Researcher: The target is the ArnR1-like winged helix-turn-helix domain-containing protein from Nitrosopumilus sp.

Target sequence: MRSRTSFTRNSNIIKSTKLQGDIVENVLLICKKELAIDDLSSEIQSKMQLSYKHLKKYMVHLIDYELITYNGQRKVFLIEDEGLELLDWINREKDEEMIDSEDILITIEKESQKLI

Starting minibinder: NEEEEEEEEEEEEEEKEEIKELKEILERSKKKMEKQIKELKKTKDPKERKKLLIKVRKSYDNAMFYLDAVEDEEVTKRFKALLKRFFKEIKKLA

Here is the predicted structure of the unmutated complex.
Amino acid sequence: MRSRTSFTRNSNIIKSTKLQGDIVENVLLICKKELAIDDLSSEIQSKMQLSYKHLKKYMVHLIDYELITYNGQRKVFLIEDEGLELLDWINREKDEEMIDSEDILITIEKESQKLI
Amino acid sequence: NEEEEEEEEEEEEEEKEEIKELKEILERSKKKMEKQIKELKKTKDPKERKKLLIKVRKSYDNAMFYLDAVEDEEVTKRFKALLKRFFKEIKKLA
Repeated sequence: MRSRTSFTRNSNIIKSTKLQGDIVENVLLICKKELAIDDLSSEIQSKMQLSYKHLKKYMVHLIDYELITYNGQRKVFLIEDEGLELLDWINREKDEEMIDSEDILITIEKESQKLI
Repeated sequence: NEEEEEEEEEEEEEEKEEIKELKEILERSKKKMEKQIKELKKTKDPKERKKLLIKVRKSYDNAMFYLDAVEDEEVTKRFKALLKRFFKEIKKLA
């Protein structure tokens, strides 16, 4: 049974993105090391086949969902508290369902804020 | 070959949707920074100004990464000019 995460606000649910759990897990874990994009890519490539373009697409979504952030002065990616919460959630799902992160599909829902 | 044409149309539609998503993320980022800069202009308390400066710089840095990820020359040119203006404004308000 696949597990999902929902990043939802009660008032405005407009769009959801589906992300592969093994990619999300690995990117978040590696972001704990506070690496630049090239080093992060090298670390990801040592664990899975993921094109640089595909990795950047994932990272854009993770930043947009406020799970990670880019620090331009240090030129590294940092994990946010919400990203740590997602990692905890993934670990619980793996234990409870006795599955690997590859079997998890993460659905993240973003409130669309109306701009006046 | 109809089956191959359907796969090509599906891939084209998927690419159009990805470009649309990236443009939407860029537009949300632009509006977020505009809002943050407006609030910074109104804020006089040094402690609150410092918090806002950290937030707007974080938004700026994230937007620079989005720009690096976009592979459309016109979007890049336009958004780069916009970020350059935001950077100047942020420096003036700091």

Modeller: Every structure and every effect on binding described here comes from computation, with no experimental measurement behind it.

Researcher: The first design has arginine in place of the binder's Glu15, isoleucine in place of Leu40 and leucine in place of Tyr66. How does it fare?

Modeller: The set is predicted to be neutral, so the starting binder remains the working design. Positions 15 and 40 make no lasting contact with the target. On the second helix, Leu66 rests against the target's Val60 and Ile63 as tyrosine does, but lacks its hydrogen bond to the backbone of Asp64. That bond appears dispensable here.

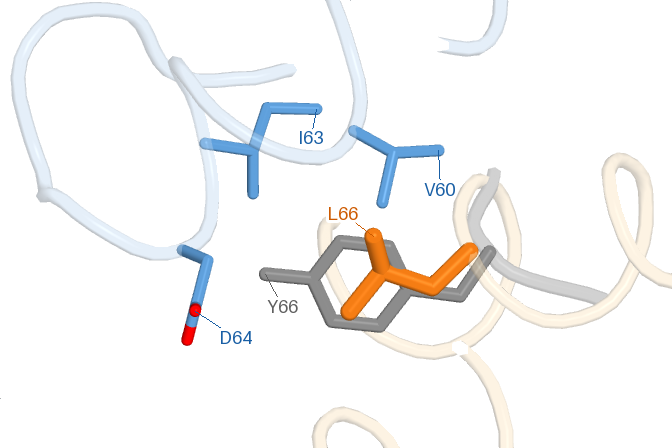
Leucine (new side chain, orange) in place of Tyr66 (old side chain, gray), beside the target's Val60, Ile63 and Asp64 (blue). Each close-up shows one of several predicted models, with close polar atoms joined by dashes; the text counts only contacts that most of the models share.

Researcher: What about threonine in place of the binder's Lys58?

Modeller: It scores below the working design. Lys58, on the second helix, lies against the target's Thr69 and forms a salt bridge with Glu80. Short, uncharged threonine only grazes Thr69 and Tyr70, and the lost packing and charge pairing may both contribute.

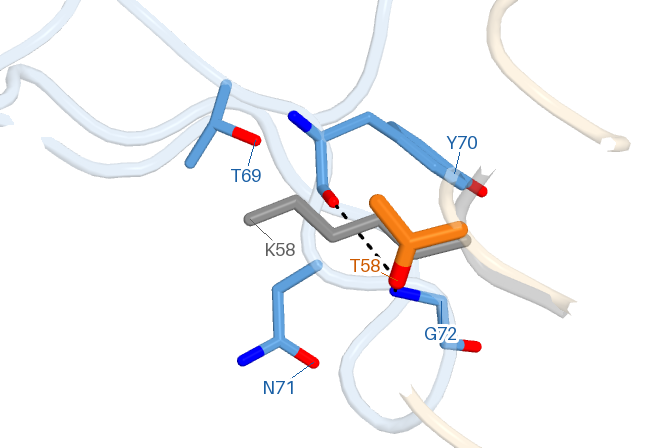
Threonine in place of Lys58 near the target's Thr69, Tyr70, Asn71 and Gly72, with the old binder overlaid on the new pose.

Researcher: And arginine in place of Lys58?

Modeller: That is expected to hurt. Arginine keeps the positive charge, yet forms no bridge to the target's Glu80 and only brushes Thr69. Charge alone evidently does not reproduce the way lysine fits.

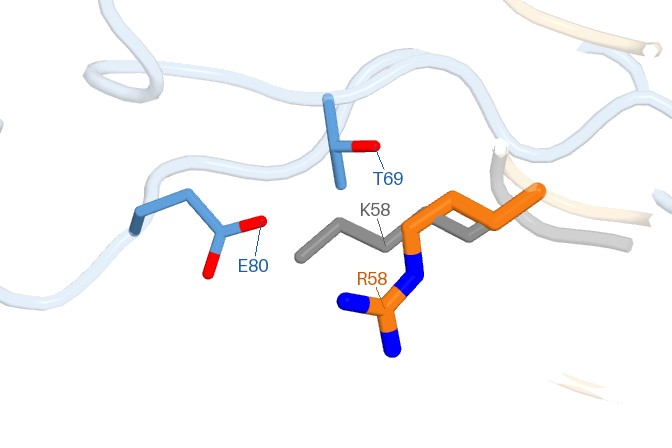
Arginine in place of Lys58, with the target's Thr69 and Glu80.

Researcher: On the binder's first helix, what does tyrosine in place of Arg28 do?

Modeller: It is predicted to be deleterious. Arg28 forms a salt bridge with the target's Asp64, whereas tyrosine leans on Gln113 and Leu115. The binder also loses Lys32's bridge to the target's Glu66, Lys58's packing against Thr69 and Asn62's hydrogen bond to Thr69. Arginine may help hold this wider network in position.

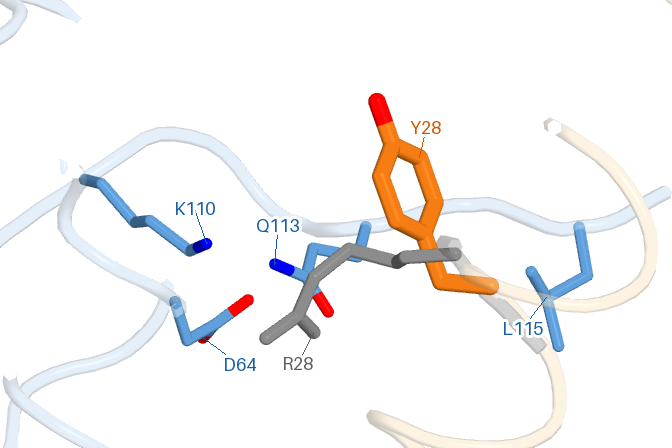
Tyrosine in place of Arg28, with the target's Asp64, Lys110, Gln113 and Leu115.

Researcher: How does asparagine in place of the binder's Asp61 compare?

Modeller: It scores far below the working design. Both side chains sit against the target's Tyr70 and Gly72, but only aspartate hydrogen-bonds to the Gly72 backbone. A charged carboxylate is a stronger acceptor than a neutral amide, which could explain why such similar shapes fare so differently.

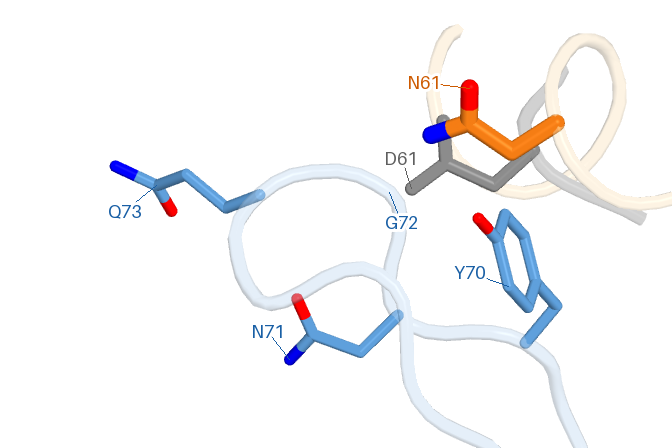
Asparagine in place of Asp61, beside the target's Tyr70, Asn71, Gly72 and Gln73.

Researcher: What happens with histidine in place of the binder's Ile25?

Modeller: The model makes that design much less likely to bind. Ile25, on the first helix, nestles against the target's Val60 and Asp64. Histidine keeps these contacts and adds a hydrogen bond to Asp64, so the contacts do not explain the drop. Perhaps a polar ring suits Val60 less well than a branched hydrocarbon.

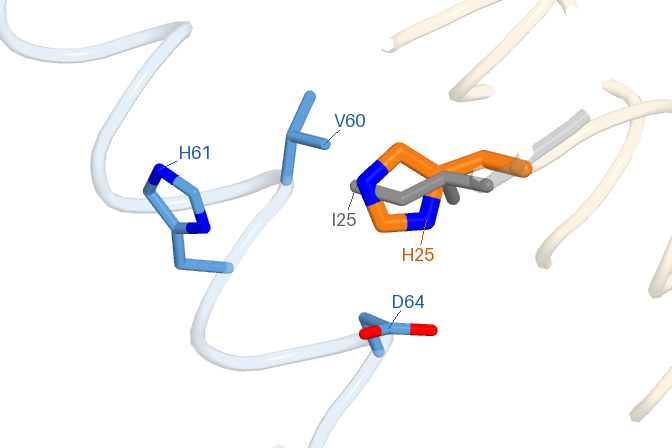
Histidine in place of Ile25, with the target's Val60, His61 and Asp64.

Researcher: Take methionine in place of the binder's Glu18, isoleucine in place of Glu24 and proline in place of Asp61. What is the result?

Modeller: Together they are predicted to be very damaging. Met18 touches the target's Lys53 and Lys57 but cannot keep glutamate's salt bridge to Lys57, and Ile24 gives up the bridge to Lys15. Pro61 loses the hydrogen bond to the target's Gly72 and may distort the binder's helix. The blame cannot be divided, though losing that bond fits the asparagine result.

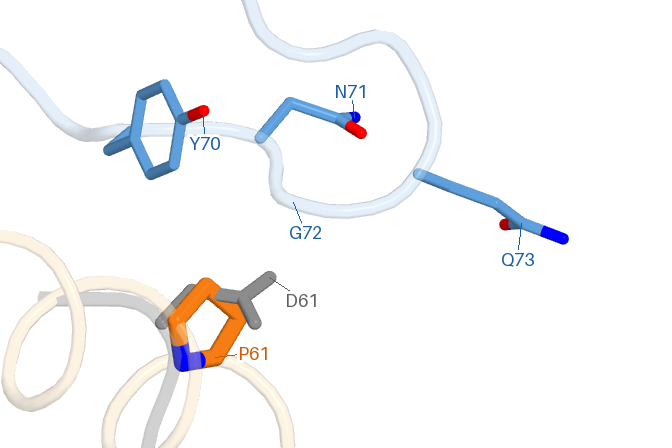
Proline in place of Asp61, beside the target's Tyr70, Asn71, Gly72 and Gln73.

Researcher: What of tryptophan in place of the binder's Arg28, threonine in place of Arg57 and leucine in place of Phe65?

Modeller: They are expected to hurt badly, and the binder cannot be placed reliably enough to read new contacts. In the working design, Arg28 pairs with the target's Asp64 and Arg57 only skims Gln73. Phe65 occupies a largely hydrophobic pocket formed by the target's Ile37, Lys56, Met59, Val60, Ile63, Tyr70 and Phe77. Leucine may underfill it, but that effect is not isolated.

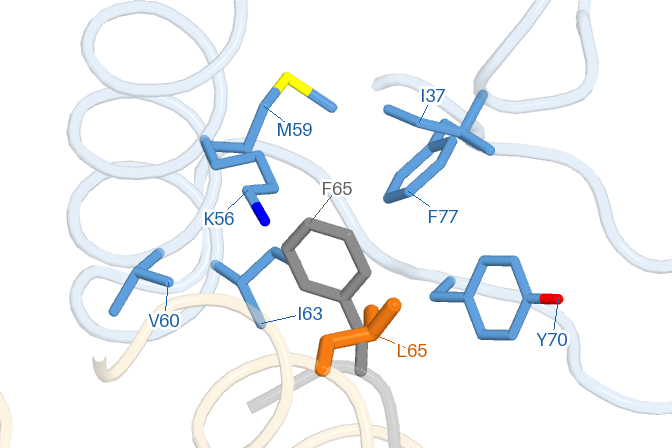
Leucine in place of Phe65, with the target's Ile37, Lys56, Met59, Val60, Ile63, Tyr70 and Phe77.

Researcher: And tyrosine in place of Phe65, by itself?

Modeller: It scores below the working design. The ring still meets the target's Met59, Val60, Ile63, Tyr70 and Phe77, but loses Ile37 and Lys56. Its hydroxyl gains no hydrogen bond to the target and may sit poorly among these greasy side chains.

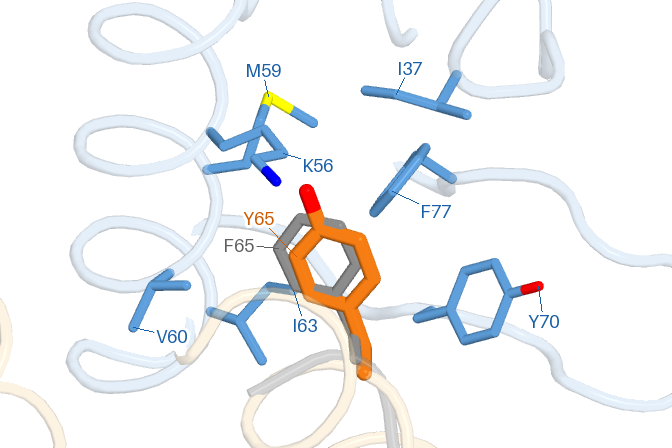
Tyrosine in place of Phe65, amid the target's Ile37, Lys56, Met59, Val60, Ile63, Tyr70 and Phe77.

Researcher: How about tyrosine in place of the binder's Asn62, leucine in place of Ala69 and aspartate in place of Glu71?

Modeller: That combination is predicted to be strongly deleterious. Tyr62 keeps contact with the target's Ile63 but loses asparagine's hydrogen bonds to Thr69 and the Tyr70 backbone. Leu69 presses on the target's Lys56, which alanine hardly reaches, and the shorter Asp71, in a binder loop, drops the salt bridge to Lys53. The whole binder shifts, parting its Glu18 from the target's Lys57 and its Ile25 from Val60. Any of the substitutions could be responsible.

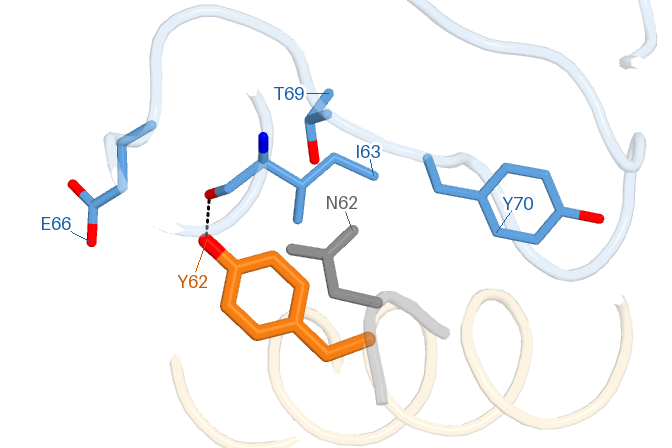
Tyrosine in place of Asn62, with the target's Ile63, Glu66, Thr69 and Tyr70.

Researcher: What comes of tyrosine in place of the binder's Arg28, serine in place of Arg57 and tryptophan in place of Ala69?

Modeller: The design scores far below the working one, with no trustworthy arrangement of the complex. Tyr28 is already unfavorable alone. Tryptophan might also crowd the target's Lys56 and Val60, which lie just beside alanine, but that is conjecture.

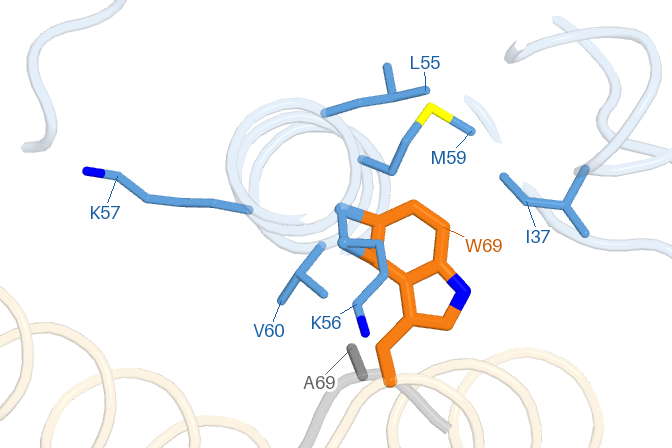
Tryptophan in place of Ala69, with the target's Ile37, Leu55, Lys56, Lys57, Met59 and Val60.

Researcher: What does glutamine in place of the binder's Tyr66 do?

Modeller: It is predicted to be beneficial, and this becomes the working design. Glutamine keeps the packing against the target's Val60 and Ile63 and exchanges the hydrogen bond to Asp64's backbone for one to Val60's. The binder's Phe65 loses contact with Val60. Since the design with Leu66 has similar packing and no gain, the new hydrogen bond is a plausible cause.

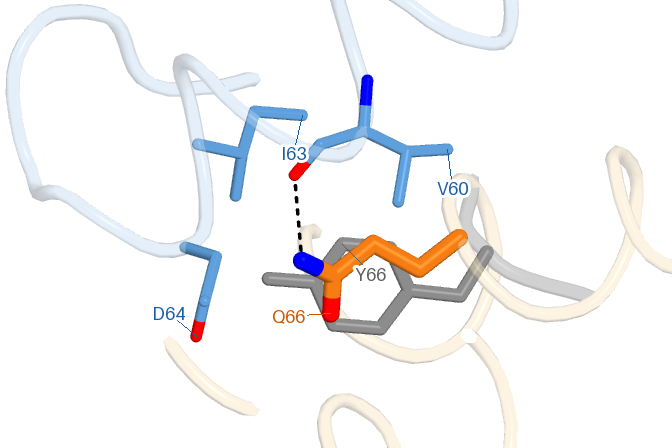
Glutamine in place of Tyr66, with the target's Val60, Ile63 and Asp64.

Researcher: With Gln66 carried forward, what about threonine in place of the binder's Ile25, glutamine in place of Arg28 and asparagine in place of Asp68?

Modeller: By the model, binding becomes far less likely. Thr25 touches the target's Asp64 but no longer Val60. Gln28 has no stable partner, giving up the Asp64 salt bridge, and Asn68 loses the salt bridge and backbone hydrogen bond to the target's Lys56. The binder's Glu71 also separates from Lys53. These losses may add up, though their shares are unknown.

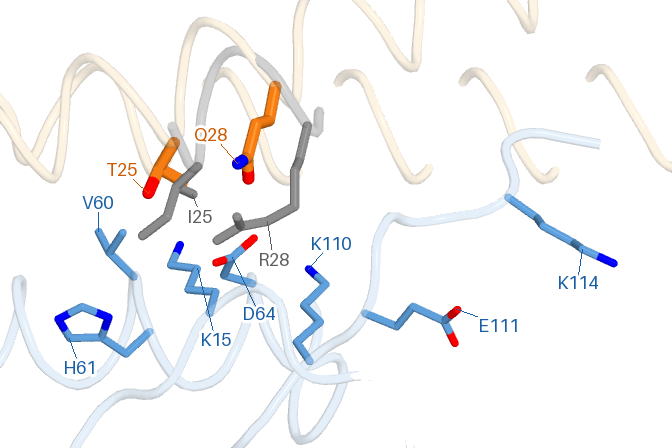
Glutamine in place of Arg28 and threonine in place of Ile25, with the target's Lys15, Val60, His61, Asp64, Lys110, Glu111 and Lys114.

Researcher: And aspartate in place of the binder's Glu21, phenylalanine in place of Lys58 and asparagine in place of Asp61?

Modeller: These are predicted to be severely damaging, and the binder's position is left uncertain. In the working design, Glu21 hydrogen-bonds to the target's Thr17 and lies against His61, which a shorter acid might not reach. Phe58 cannot form a salt bridge with the target's Glu80, and Asn61 alone already carries a large penalty.

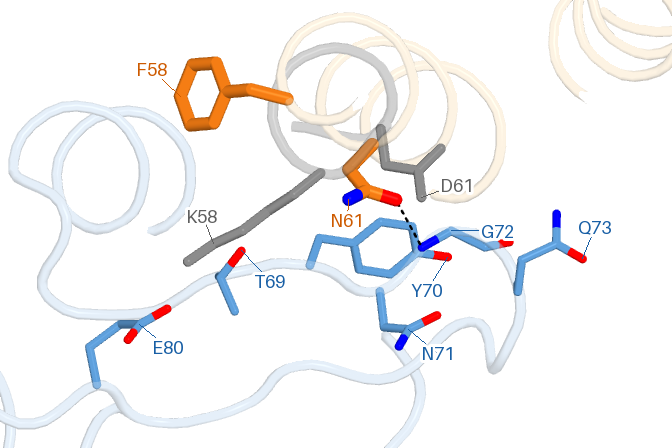
Asparagine in place of Asp61 and phenylalanine in place of Lys58, with the target's Thr69, Tyr70, Asn71, Gly72, Gln73 and Glu80.

Researcher: How do leucine in place of the binder's Arg57, leucine in place of Phe65 and glutamine in place of Ala69 fare?

Modeller: They are expected to hurt greatly, and no dependable binding geometry emerges. Arg57 and Ala69 touch the target only lightly, while Phe65 now sits against its Ile37, Met59, Ile63 and Phe77. Losing that ring is a reasonable suspect, but both designs with Leu65 also replace Arg57, so the cause stays open.

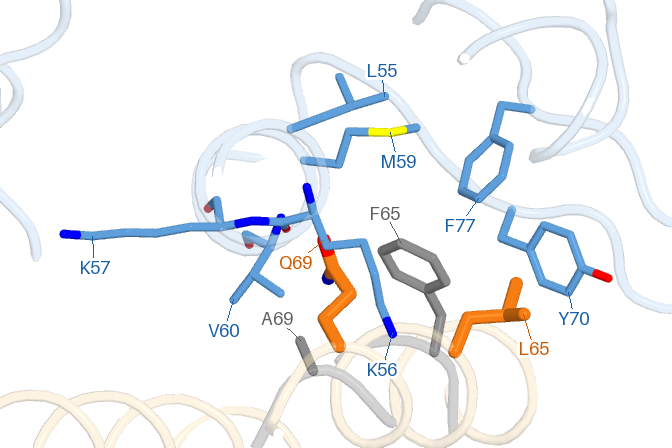
Leucine in place of Phe65 and glutamine in place of Ala69, overlaid on the earlier design's pose, with the target's Leu55, Lys56, Lys57, Met59, Val60, Tyr70 and Phe77.

Researcher: What about aspartate in place of the binder's Glu3?

Modeller: It is predicted to be tolerated, without a gain, and is not kept. Near the start of the first helix, neither acid makes a lasting contact with the target.

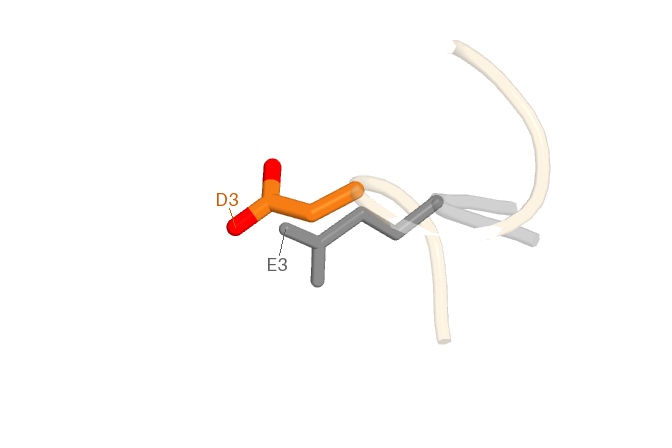
Aspartate in place of Glu3, with the old binder overlaid on the new pose and no target residue near enough to draw.

Researcher: What is the effect of arginine in place of the binder's Lys51, tryptophan in place of Phe65 and glutamine in place of Ala69?

Modeller: The design scores above the working one and replaces it. Trp65 keeps phenylalanine's partners and also reaches the target's Lys56, Val60 and Tyr70, suggesting that it fills the pocket more completely. Gln69 lies against the target's Lys56 and Val60 and hydrogen-bonds to Lys56, where alanine offers little. Position 51 stays clear of the target, and the binder's Glu71 loses its bridge to Lys53. Trp65 and Gln69 are the likelier contributors, but neither is isolated, and Gln69 also appears in the low-scoring design with Leu57 and Leu65.

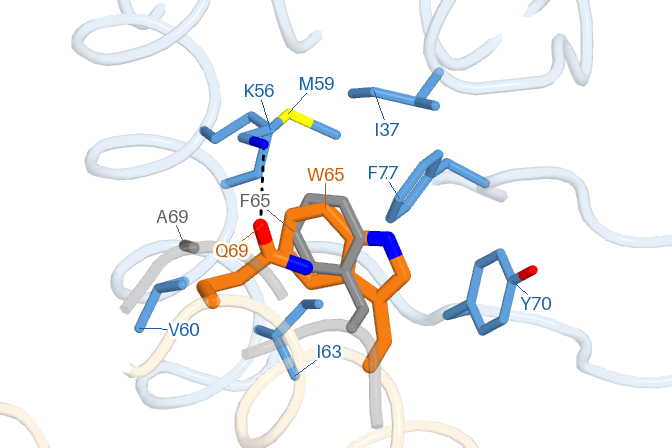
Tryptophan in place of Phe65 and glutamine in place of Ala69, with the target's Ile37, Lys56, Met59, Val60, Ile63, Tyr70 and Phe77.

Researcher: From there, what about methionine in place of the binder's Glu10, glutamine in place of Lys58 and lysine in place of Glu73?

Modeller: They are predicted to be neutral, so the working design stands. Positions 10 and 73 do not engage the target. Gln58 loses the bridge to the target's Glu80 and only skims Thr69 and Tyr70, and the binder's Gln69 loses its packing against Lys56. The contacts do not explain why this costs so little when threonine and arginine score lower. The bridge's value may depend on the rest of the binder.

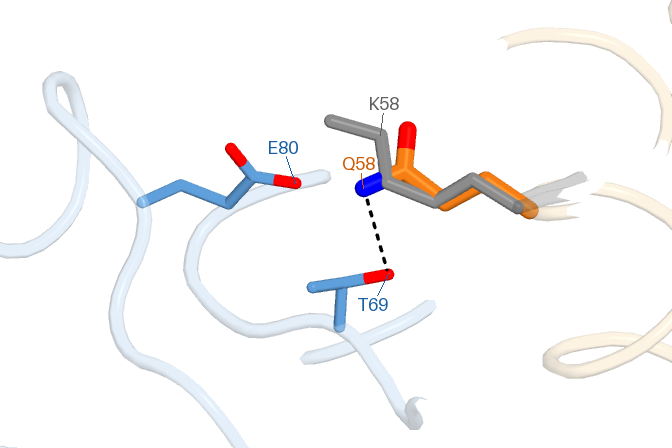
Glutamine in place of Lys58, with the target's Thr69 and Glu80.

Researcher: Which design is best overall?

Modeller: The one that adds Arg51, Trp65, Gln66 and Gln69 to the starting binder. It scores far above the start, with a confidently predicted interface.

Final sequence: NEEEEEEEEEEEEEEKEEIKELKEILERSKKKMEKQIKELKKTKDPKERKRLLIKVRKSYDNAMWQLDQVEDEEVTKRFKALLKRFFKEIKKLA

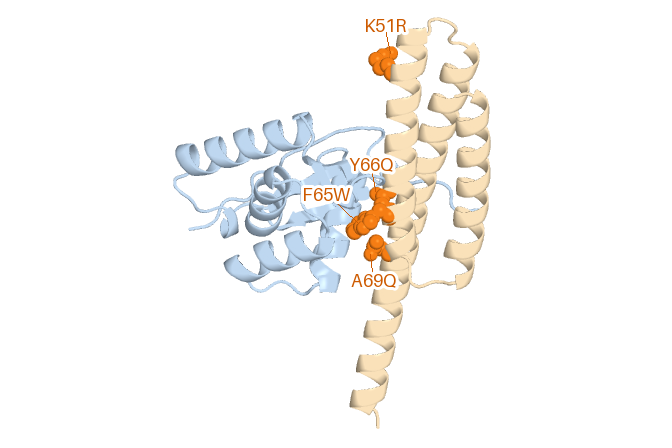
The final complex, with the target pale blue, the binder pale orange and side chains that differ from the start as orange spheres.

Researcher: What does this target want from a binder?

Modeller: The predictions favor a large aromatic side chain at binder position 65, filling the pocket around the target's Ile37, Met59, Ile63 and Phe77. The best design has tryptophan there, with glutamines at 66 and 69 that combine packing with hydrogen bonds to the target's Val60 backbone and Lys56. Nearby, they favor aspartate at 61 for the target's Gly72 backbone and, less directly, asparagine at 62 for Thr69 and Tyr70.

On the first helix, they favor hydrophobic isoleucine at 25 and arginine at 28, paired with the target's Asp64. Lysine at 58 is the safest choice, although its bridge to the target's Glu80 is not always needed.

They disfavor tyrosine at 28 or 65, histidine at 25, asparagine at 61 and threonine or arginine at 58, and, less certainly, leucine at 65 or the removal of several salt bridges at once. Even a conservative substitution can be costly when it loses a well-placed interaction.